Substitutions in a minibinder against PqqD

The target was pyrroloquinoline quinone biosynthesis protein D (PqqD) from Cystobacterineae. Its site consisted of β-strands with an exposed edge, their connecting loops and one side of a neighboring helix.

Target sequence: MSTRGDDVMDAVPRLHPEAGVQRVGDRLLAVGPDDTLHTFEDEGGAVSEVAERILELVDGCRTVGDIVAVLCEEFEVEPARCRGDTVSFVRLLVDKKVLVLGP

Starting minibinder, 86 residues: SNNLKEFYYWGGSERTQRNFEKVVEVLYEYGVKIEEKARKEGKSYREVFLEYREELRKELLKIEIMKETVEIILEEFLKVLERRPQ

Predicted complex (target, then binder):
């Protein structure tokens, strides 16, 4: 796995086998394979609706592009912004070893 | 009503899933205790939660989860309790 100039839109994200995602009240937490805790919320501690939805759509079958398409239908957001935000979030989670990308 | 809908888990190992299930079970038990005592004594859920907080912390610490997660759970559990009608 590597971070590259490749178009991640064609990659298939999967939750790392040792990672988990949990909702705790208004907070979204991820625990990576080395027990590293990551939180994902906006200012004020509220869970990001889009971040939670992205993680729900990670199923080992959908490409990042497929996820973006679903988000664009579900949220009233500019497609280019939706794509950029989704790609950035996925790359962050890969860097934190919460997600892995496959073919 | 016992609203723990905001406490759920997906992915990860069987161990981490089981540990989070234990968290939810403990929170459910204390939610019942807090609601009943608040009603009987005419206290707010916050007042009763504070009476149970250290006991609850100790129970959560028996579960193999990070101490930082325990503190987040306590904070968010209180917020959920305070949303319940009295």
């Amino acid at each position: 796995m590597s971070t590259r100039g490749d178009d991640v839109m064609d990659a298939v994200p999967r939750l790392h086998p040792e990672a988990g995602v949990q909702r705790v009240g208004d907070r979204l937490l991820a625990v990576g394979p080395d027990d590293t805790l990551h939180t994902f919320e906006d200012e004020g501690g509220a869970v990001s609706e889009v971040a939670e939805r992205i993680l729900e759509l990670v199923d080992g079958c959908r490409t990042v592009g497929d996820i973006v398409a679903v988000l664009c239908e579900e949220f009233e957001v500019e497609p280019a912004r939706c794509r950029g935000d989704t790609v950035s979030f996925v790359r962050l989670l890969v860097d934190k070893k919460v997600l892995v990308l496959g073919p | 009503s016992n609203n723990l809908k905001e406490f759920y888990y997906w992915g990860g190992s069987e161990r981490t899933q089981r540990n989070f299930e234990k968290v939810v079970e403990v929170l459910y038990e204390y939610g019942v205790k807090i609601e009943e005592k608040a009603r009987k004594e005419g206290k707010s859920y916050r007042e009763v939660f504070l009476e149970y907080r250290e006991e609850l912390r100790k129970e959560l610490l028996k579960i193999e989860i990070m101490k930082e997660t325990v503190e987040i759970i306590l904070e968010e559990f209180l917020k959920v309790l305070e949303r319940r009608p009295q």

All structures were predicted, and each outcome reflects a computed score for the interface rather than a measurement. At the start, the binder's first strand paired with the target backbone between A19 and G25, while its first and third helices rested against the target's strands. Each round tested a variant of the running best and compared the two.

Round 1 tested F7N, which underperformed by a wide margin in silico. Binder F7 had lain against target V24 and G25. The variant could not be placed reliably, so its contacts are unknown, but a small polar amide is probably a poor replacement for a hydrophobic ring here.

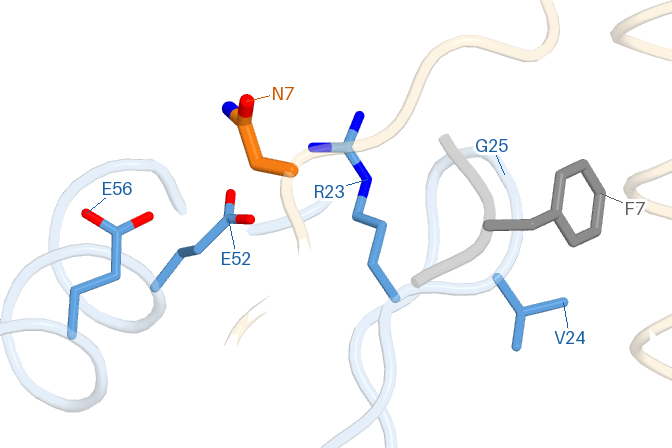
F7N laid onto the earlier design's pose, with the old side chain gray, the new one orange and target residues, including V24 and G25, blue. Each close-up shows one of several predicted models, with close polar atoms joined by dashes; only those that persist from model to model count as bonds in the text.

In round 2, W10I was far superior by the score. Like tryptophan, isoleucine touched target V21 and hydrogen-bonded to its backbone, but it also reached target Q22, E52 and L55. Binder G11 and S13 gained backbone bonds to target V21 and A19, respectively, although binder Y9 lost its packing. The smaller, β-branched side chain probably fitted better between the target's strand and helix, letting the backbones pair more fully. This variant became the running best.

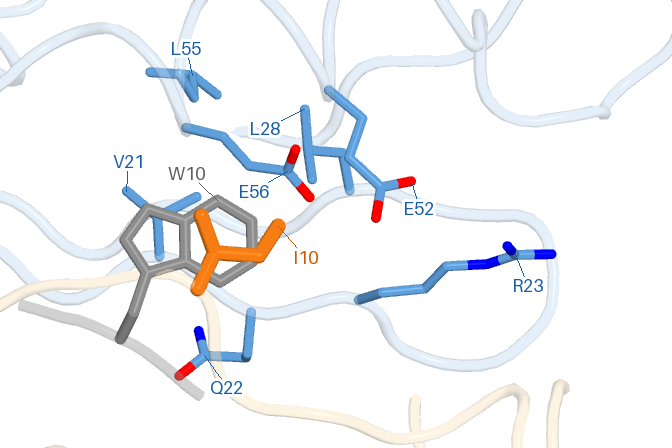
W10I among target V21, Q22, E52 and L55.

T69M, in round 3, was expected to enhance affinity. Threonine on the binder's third helix had only grazed target L29 and L37, whereas methionine settled against Q22 and L29. Nearby, binder M66 gained contact with target T36, and binder E68 with target L37. A longer, flexible, nonpolar side chain appeared to span a gap that threonine could not. T69M was carried forward.

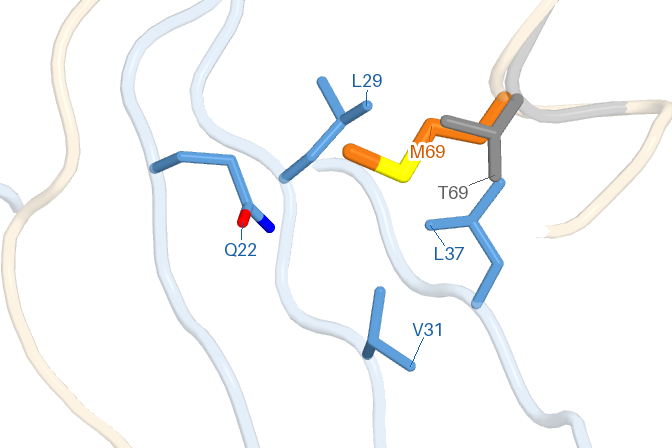
T69M with target Q22, L29, V31 and L37.

Round 4 introduced Y9T+G11F, and the pair underperformed in silico. Binder position 9 lost its contact with target G20. The new F11 kept the backbone bond to target V21 and reached L15 and L55, but binder I10 lost some packing and binder S13 lost its bond to target A19. The added bulk may have disturbed the strand, although the two effects could not be separated. Neither substitution was kept.

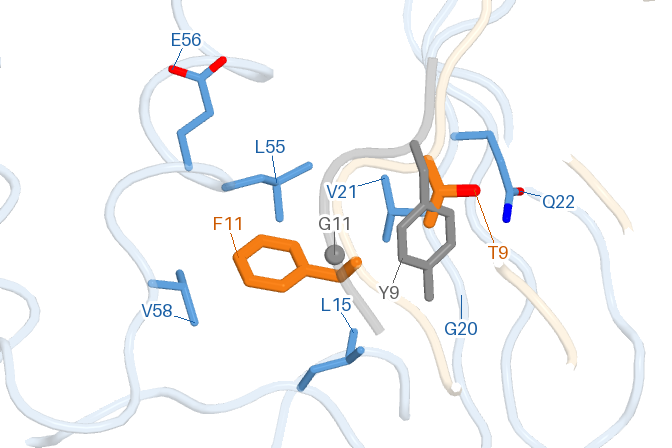
Y9T+G11F near target L15, G20, V21 and L55.

With E6N in round 5, the score was essentially unchanged. Asparagine retained the backbone bond to target G25 and added contact with R23, while binder Y9 lost touch with target G20. The acidic side chain seemed dispensable, and the running best stood.

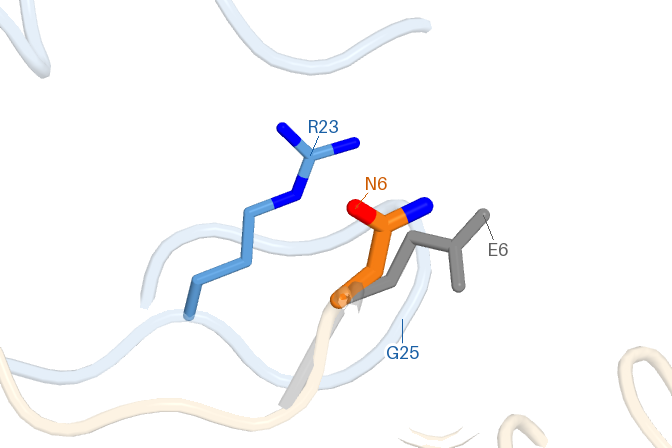
E6N beside target R23 and G25.

Round 6 tried the reversion I10W, which made the design much less likely to bind, by the model. Tryptophan held on to target V21 and L55 but gave up Q22, E52 and E56, and the backbone bonds from binder G11 and S13 disappeared. This mirrored round 2 and again suggested that the large indole hindered strand pairing. Isoleucine stayed.

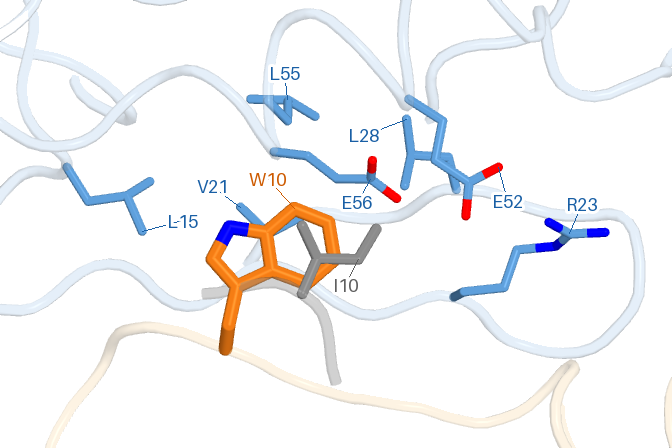
I10W among target V21, E52, L55 and E56.

E14P+R83K scored about level with the running best in round 7 and was not adopted. Binder position 14 had no stable target contact as either residue. Lysine at 83 lost arginine's salt bridge to target D26, and the bridge between binder E75 and target R27 also went. These ion pairs probably contributed little, as is common where water competes for the charges.

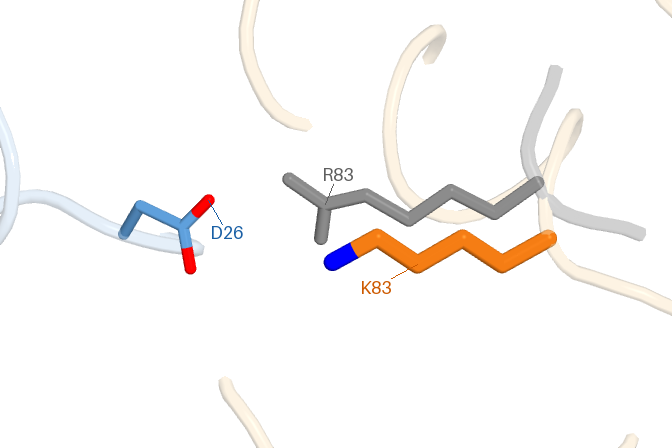
R83K next to target D26.

In round 8, V80A made no appreciable difference in silico and was set aside. Valine had only brushed target G25, and alanine made no lasting contact. Salt bridges appeared from binder E6 to target R23 and from binder K79 to target D26, while that from binder E75 to target R27 was lost.

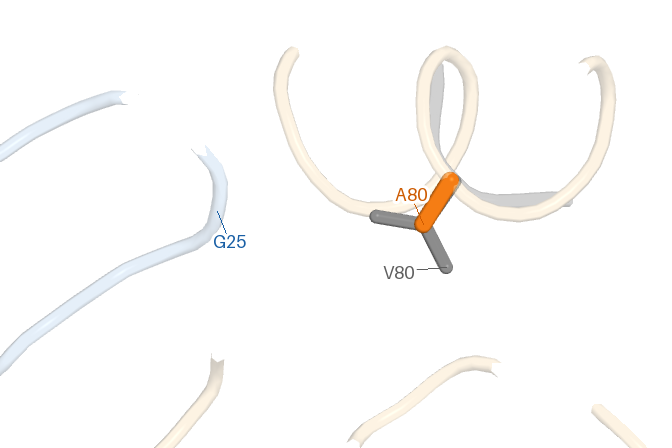
V80A near target G25.

Round 9 tested V80N, which was likewise equivalent by the score and was not kept. Asparagine did not engage the target, though binder K79 again paired with target D26. Tolerance of both a small and a polar residue suggested that position 80 lay outside the working interface.

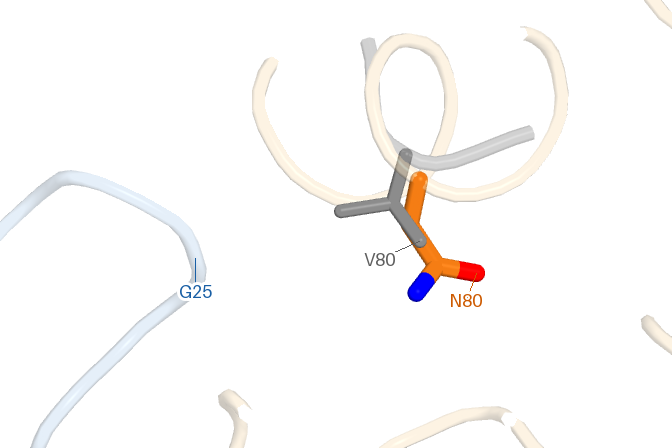
V80N near target G25.

E6Q, in round 10, was expected to leave affinity about the same. Glutamine preserved the contacts with target G25 and added a hydrogen bond to D26, while binder Y9 lost contact with target G20. The exchange brought no net benefit, so glutamate remained.

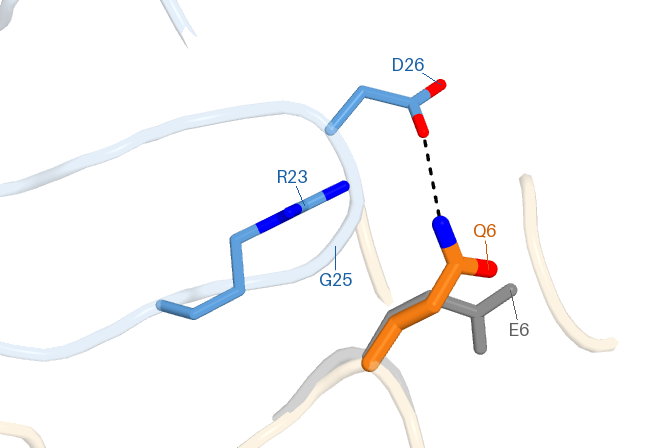
E6Q with target R23, G25 and D26.

In round 11, Y8I performed on a par with the running best. Tyrosine had rested against target R23 and E52 and hydrogen-bonded to the latter, whereas isoleucine kept only the backbone bond to R23. Neighboring binder residues also lost packing. The contacts do not explain why these losses cost so little. The variant was not retained.

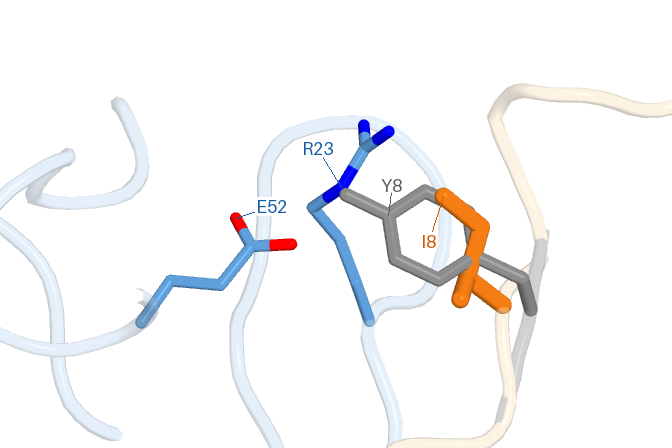
Y8I beside target R23 and E52.

Y9W left the score about where it was in round 12 and was also passed over. Tyrosine had contacted target G20, while the larger tryptophan merely skimmed V21 and Q22. Binder S13 and T16 lost their hydrogen bonds to target A19, suggesting that these bonds were not indispensable.

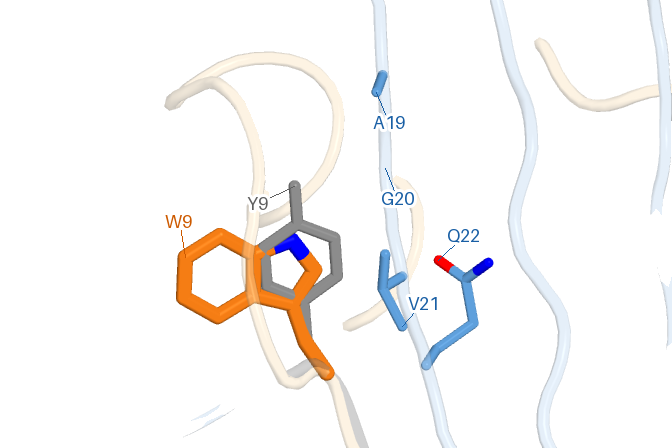
Y9W alongside target A19, G20, V21 and Q22.

Round 13 introduced Y8K+T16L, and the pair outperformed the running best in silico. Lysine kept the backbone bond to target R23 and formed salt bridges with E52 and E56 on the target helix. At binder position 16, threonine's hydrogen bond to target A19 and contact with G20 gave way to leucine packing against A19 and V31. Charge complementarity, added hydrophobic contact or both could account for the gain, since neither substitution was tested alone. Both were carried forward.

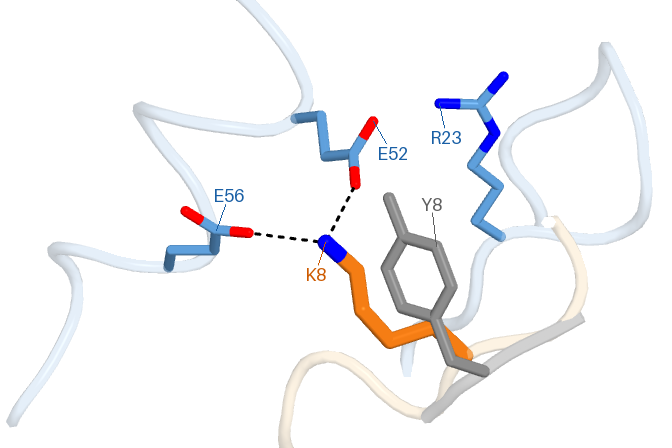
Y8K with target R23, E52 and E56.

G11L, in round 14, was expected to reduce affinity and was dropped. Leucine kept the backbone bond to target V21 and reached L15 and V58, but binder F7 lost contact with target G25, and binder Y9 with target G20 and Q22. As in round 4, a large side chain at position 11 came with losses elsewhere along the strand. Glycine may allow the strand to lie closer to the target.

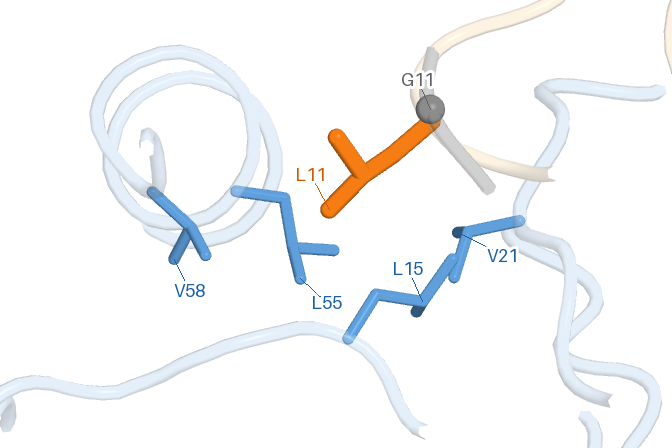
G11L among target L15, V21, L55 and V58.

Round 15 tested E6Y+F7L, which was about as likely to bind as the running best, by the model, and did not replace it. Tyrosine maintained the contacts with target G25, while leucine still covered target V24 but no longer touched G25. Set beside F7N, this suggested that binder position 7 needed hydrophobic character more than an aromatic ring.

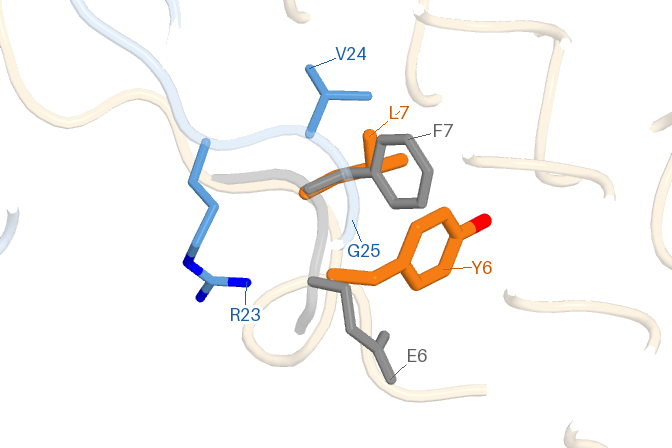
E6Y+F7L beside target R23, V24 and G25.

In round 16, F20Y was neutral in silico. The ring still lay against target Q22 and V24, and its new hydroxyl bonded to the backbone of target R23, while binder Y9 lost contact with target Q22. The bond may only have repaid the cost of removing water from the hydroxyl. Phenylalanine was retained.

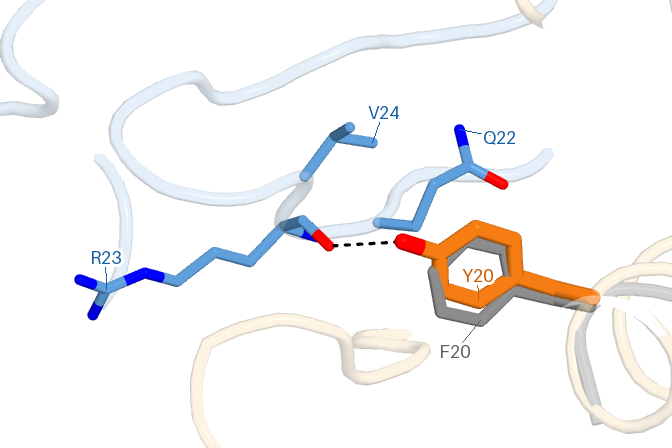
F20Y with target Q22, R23 and V24.

S13Q was far inferior by the score in round 17. Glutamine kept serine's backbone bond to target A19, pressed against L15, G20 and V21, and hydrogen-bonded to the V21 backbone. However, the binder shifted, separating its E6 from target G25 and its F7 from target V24. Accommodating a longer side chain at one end of the strand apparently pried the other end loose. Serine stayed.

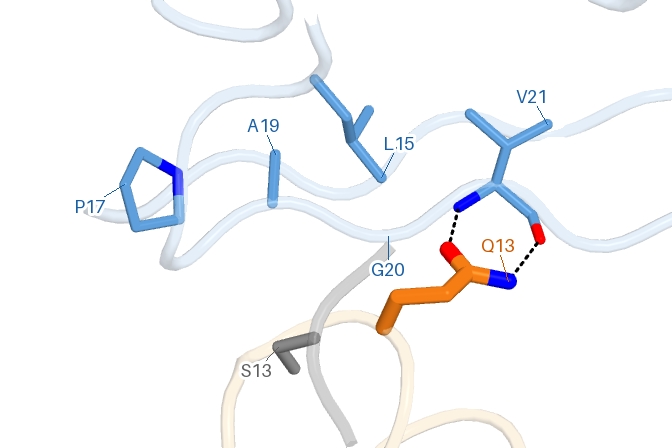
S13Q among target L15, A19, G20 and V21.

In round 18, E6P had no evident effect on predicted affinity and was not adopted. Contact with target G25 and the backbone bond both survived. Because proline has no amide hydrogen, that bond presumably used the binder's carbonyl, which would explain why every side chain tried here was tolerated.

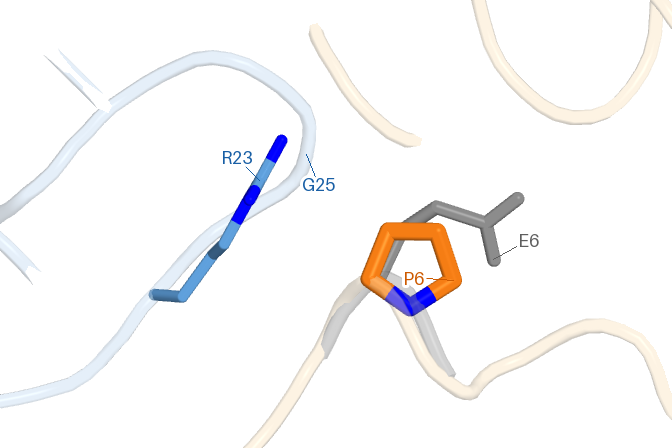
E6P beside target R23 and G25.

Round 19 tested M66S, which roughly matched the running best in silico without displacing it. Methionine had lain across target D35, T36 and L37, whereas serine scarcely reached L37. Binder I73 also lost contact with target V24. A new salt bridge between binder R15 and target D35 may have compensated, or the methionine may have contributed little.

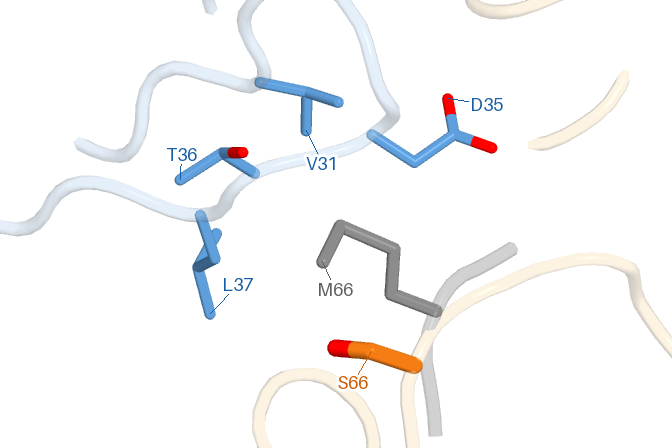
M66S near target D35, T36 and L37.

The best design overall was that of round 13, carrying Y8K+I10 in place of the original aromatic pair along with the two helix changes, or Y8K+W10I+T16L+T69M in full. It was far superior to the start by the score, and its interface was predicted with confidence.

Final sequence: SNNLKEFKYIGGSERLQRNFEKVVEVLYEYGVKIEEKARKEGKSYREVFLEYREELRKELLKIEIMKEMVEIILEEFLKVLERRPQ

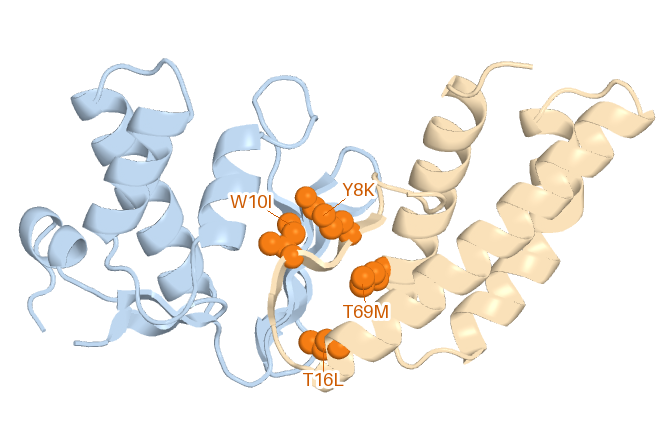
The final complex, with the target pale blue, the binder pale orange and the side chains that differ from the start as orange spheres.

For this target, the predictions favored a binder strand paired backbone to backbone with target A19 through G25. The clearest preference was for compact, hydrophobic isoleucine over tryptophan at binder position 10, between target V21 and L55. They also favored a hydrophobic residue at position 7 against target V24, and methionine at 69 reaching target Q22 and L29. Lysine at 8, facing target E52 and E56, was favored together with leucine at 16 against target A19 and V31. Either phenylalanine or tyrosine served at 20.

Binder positions 6, 66, 80 and 83 tolerated the substitutions tried, and extra polar contacts at the rim brought little. The choices to avoid, by the model, were asparagine at 7, tryptophan at 10, and bulky replacements for glycine at 11 or serine at 13, where new local contacts appeared to come at the expense of the fit of the whole strand.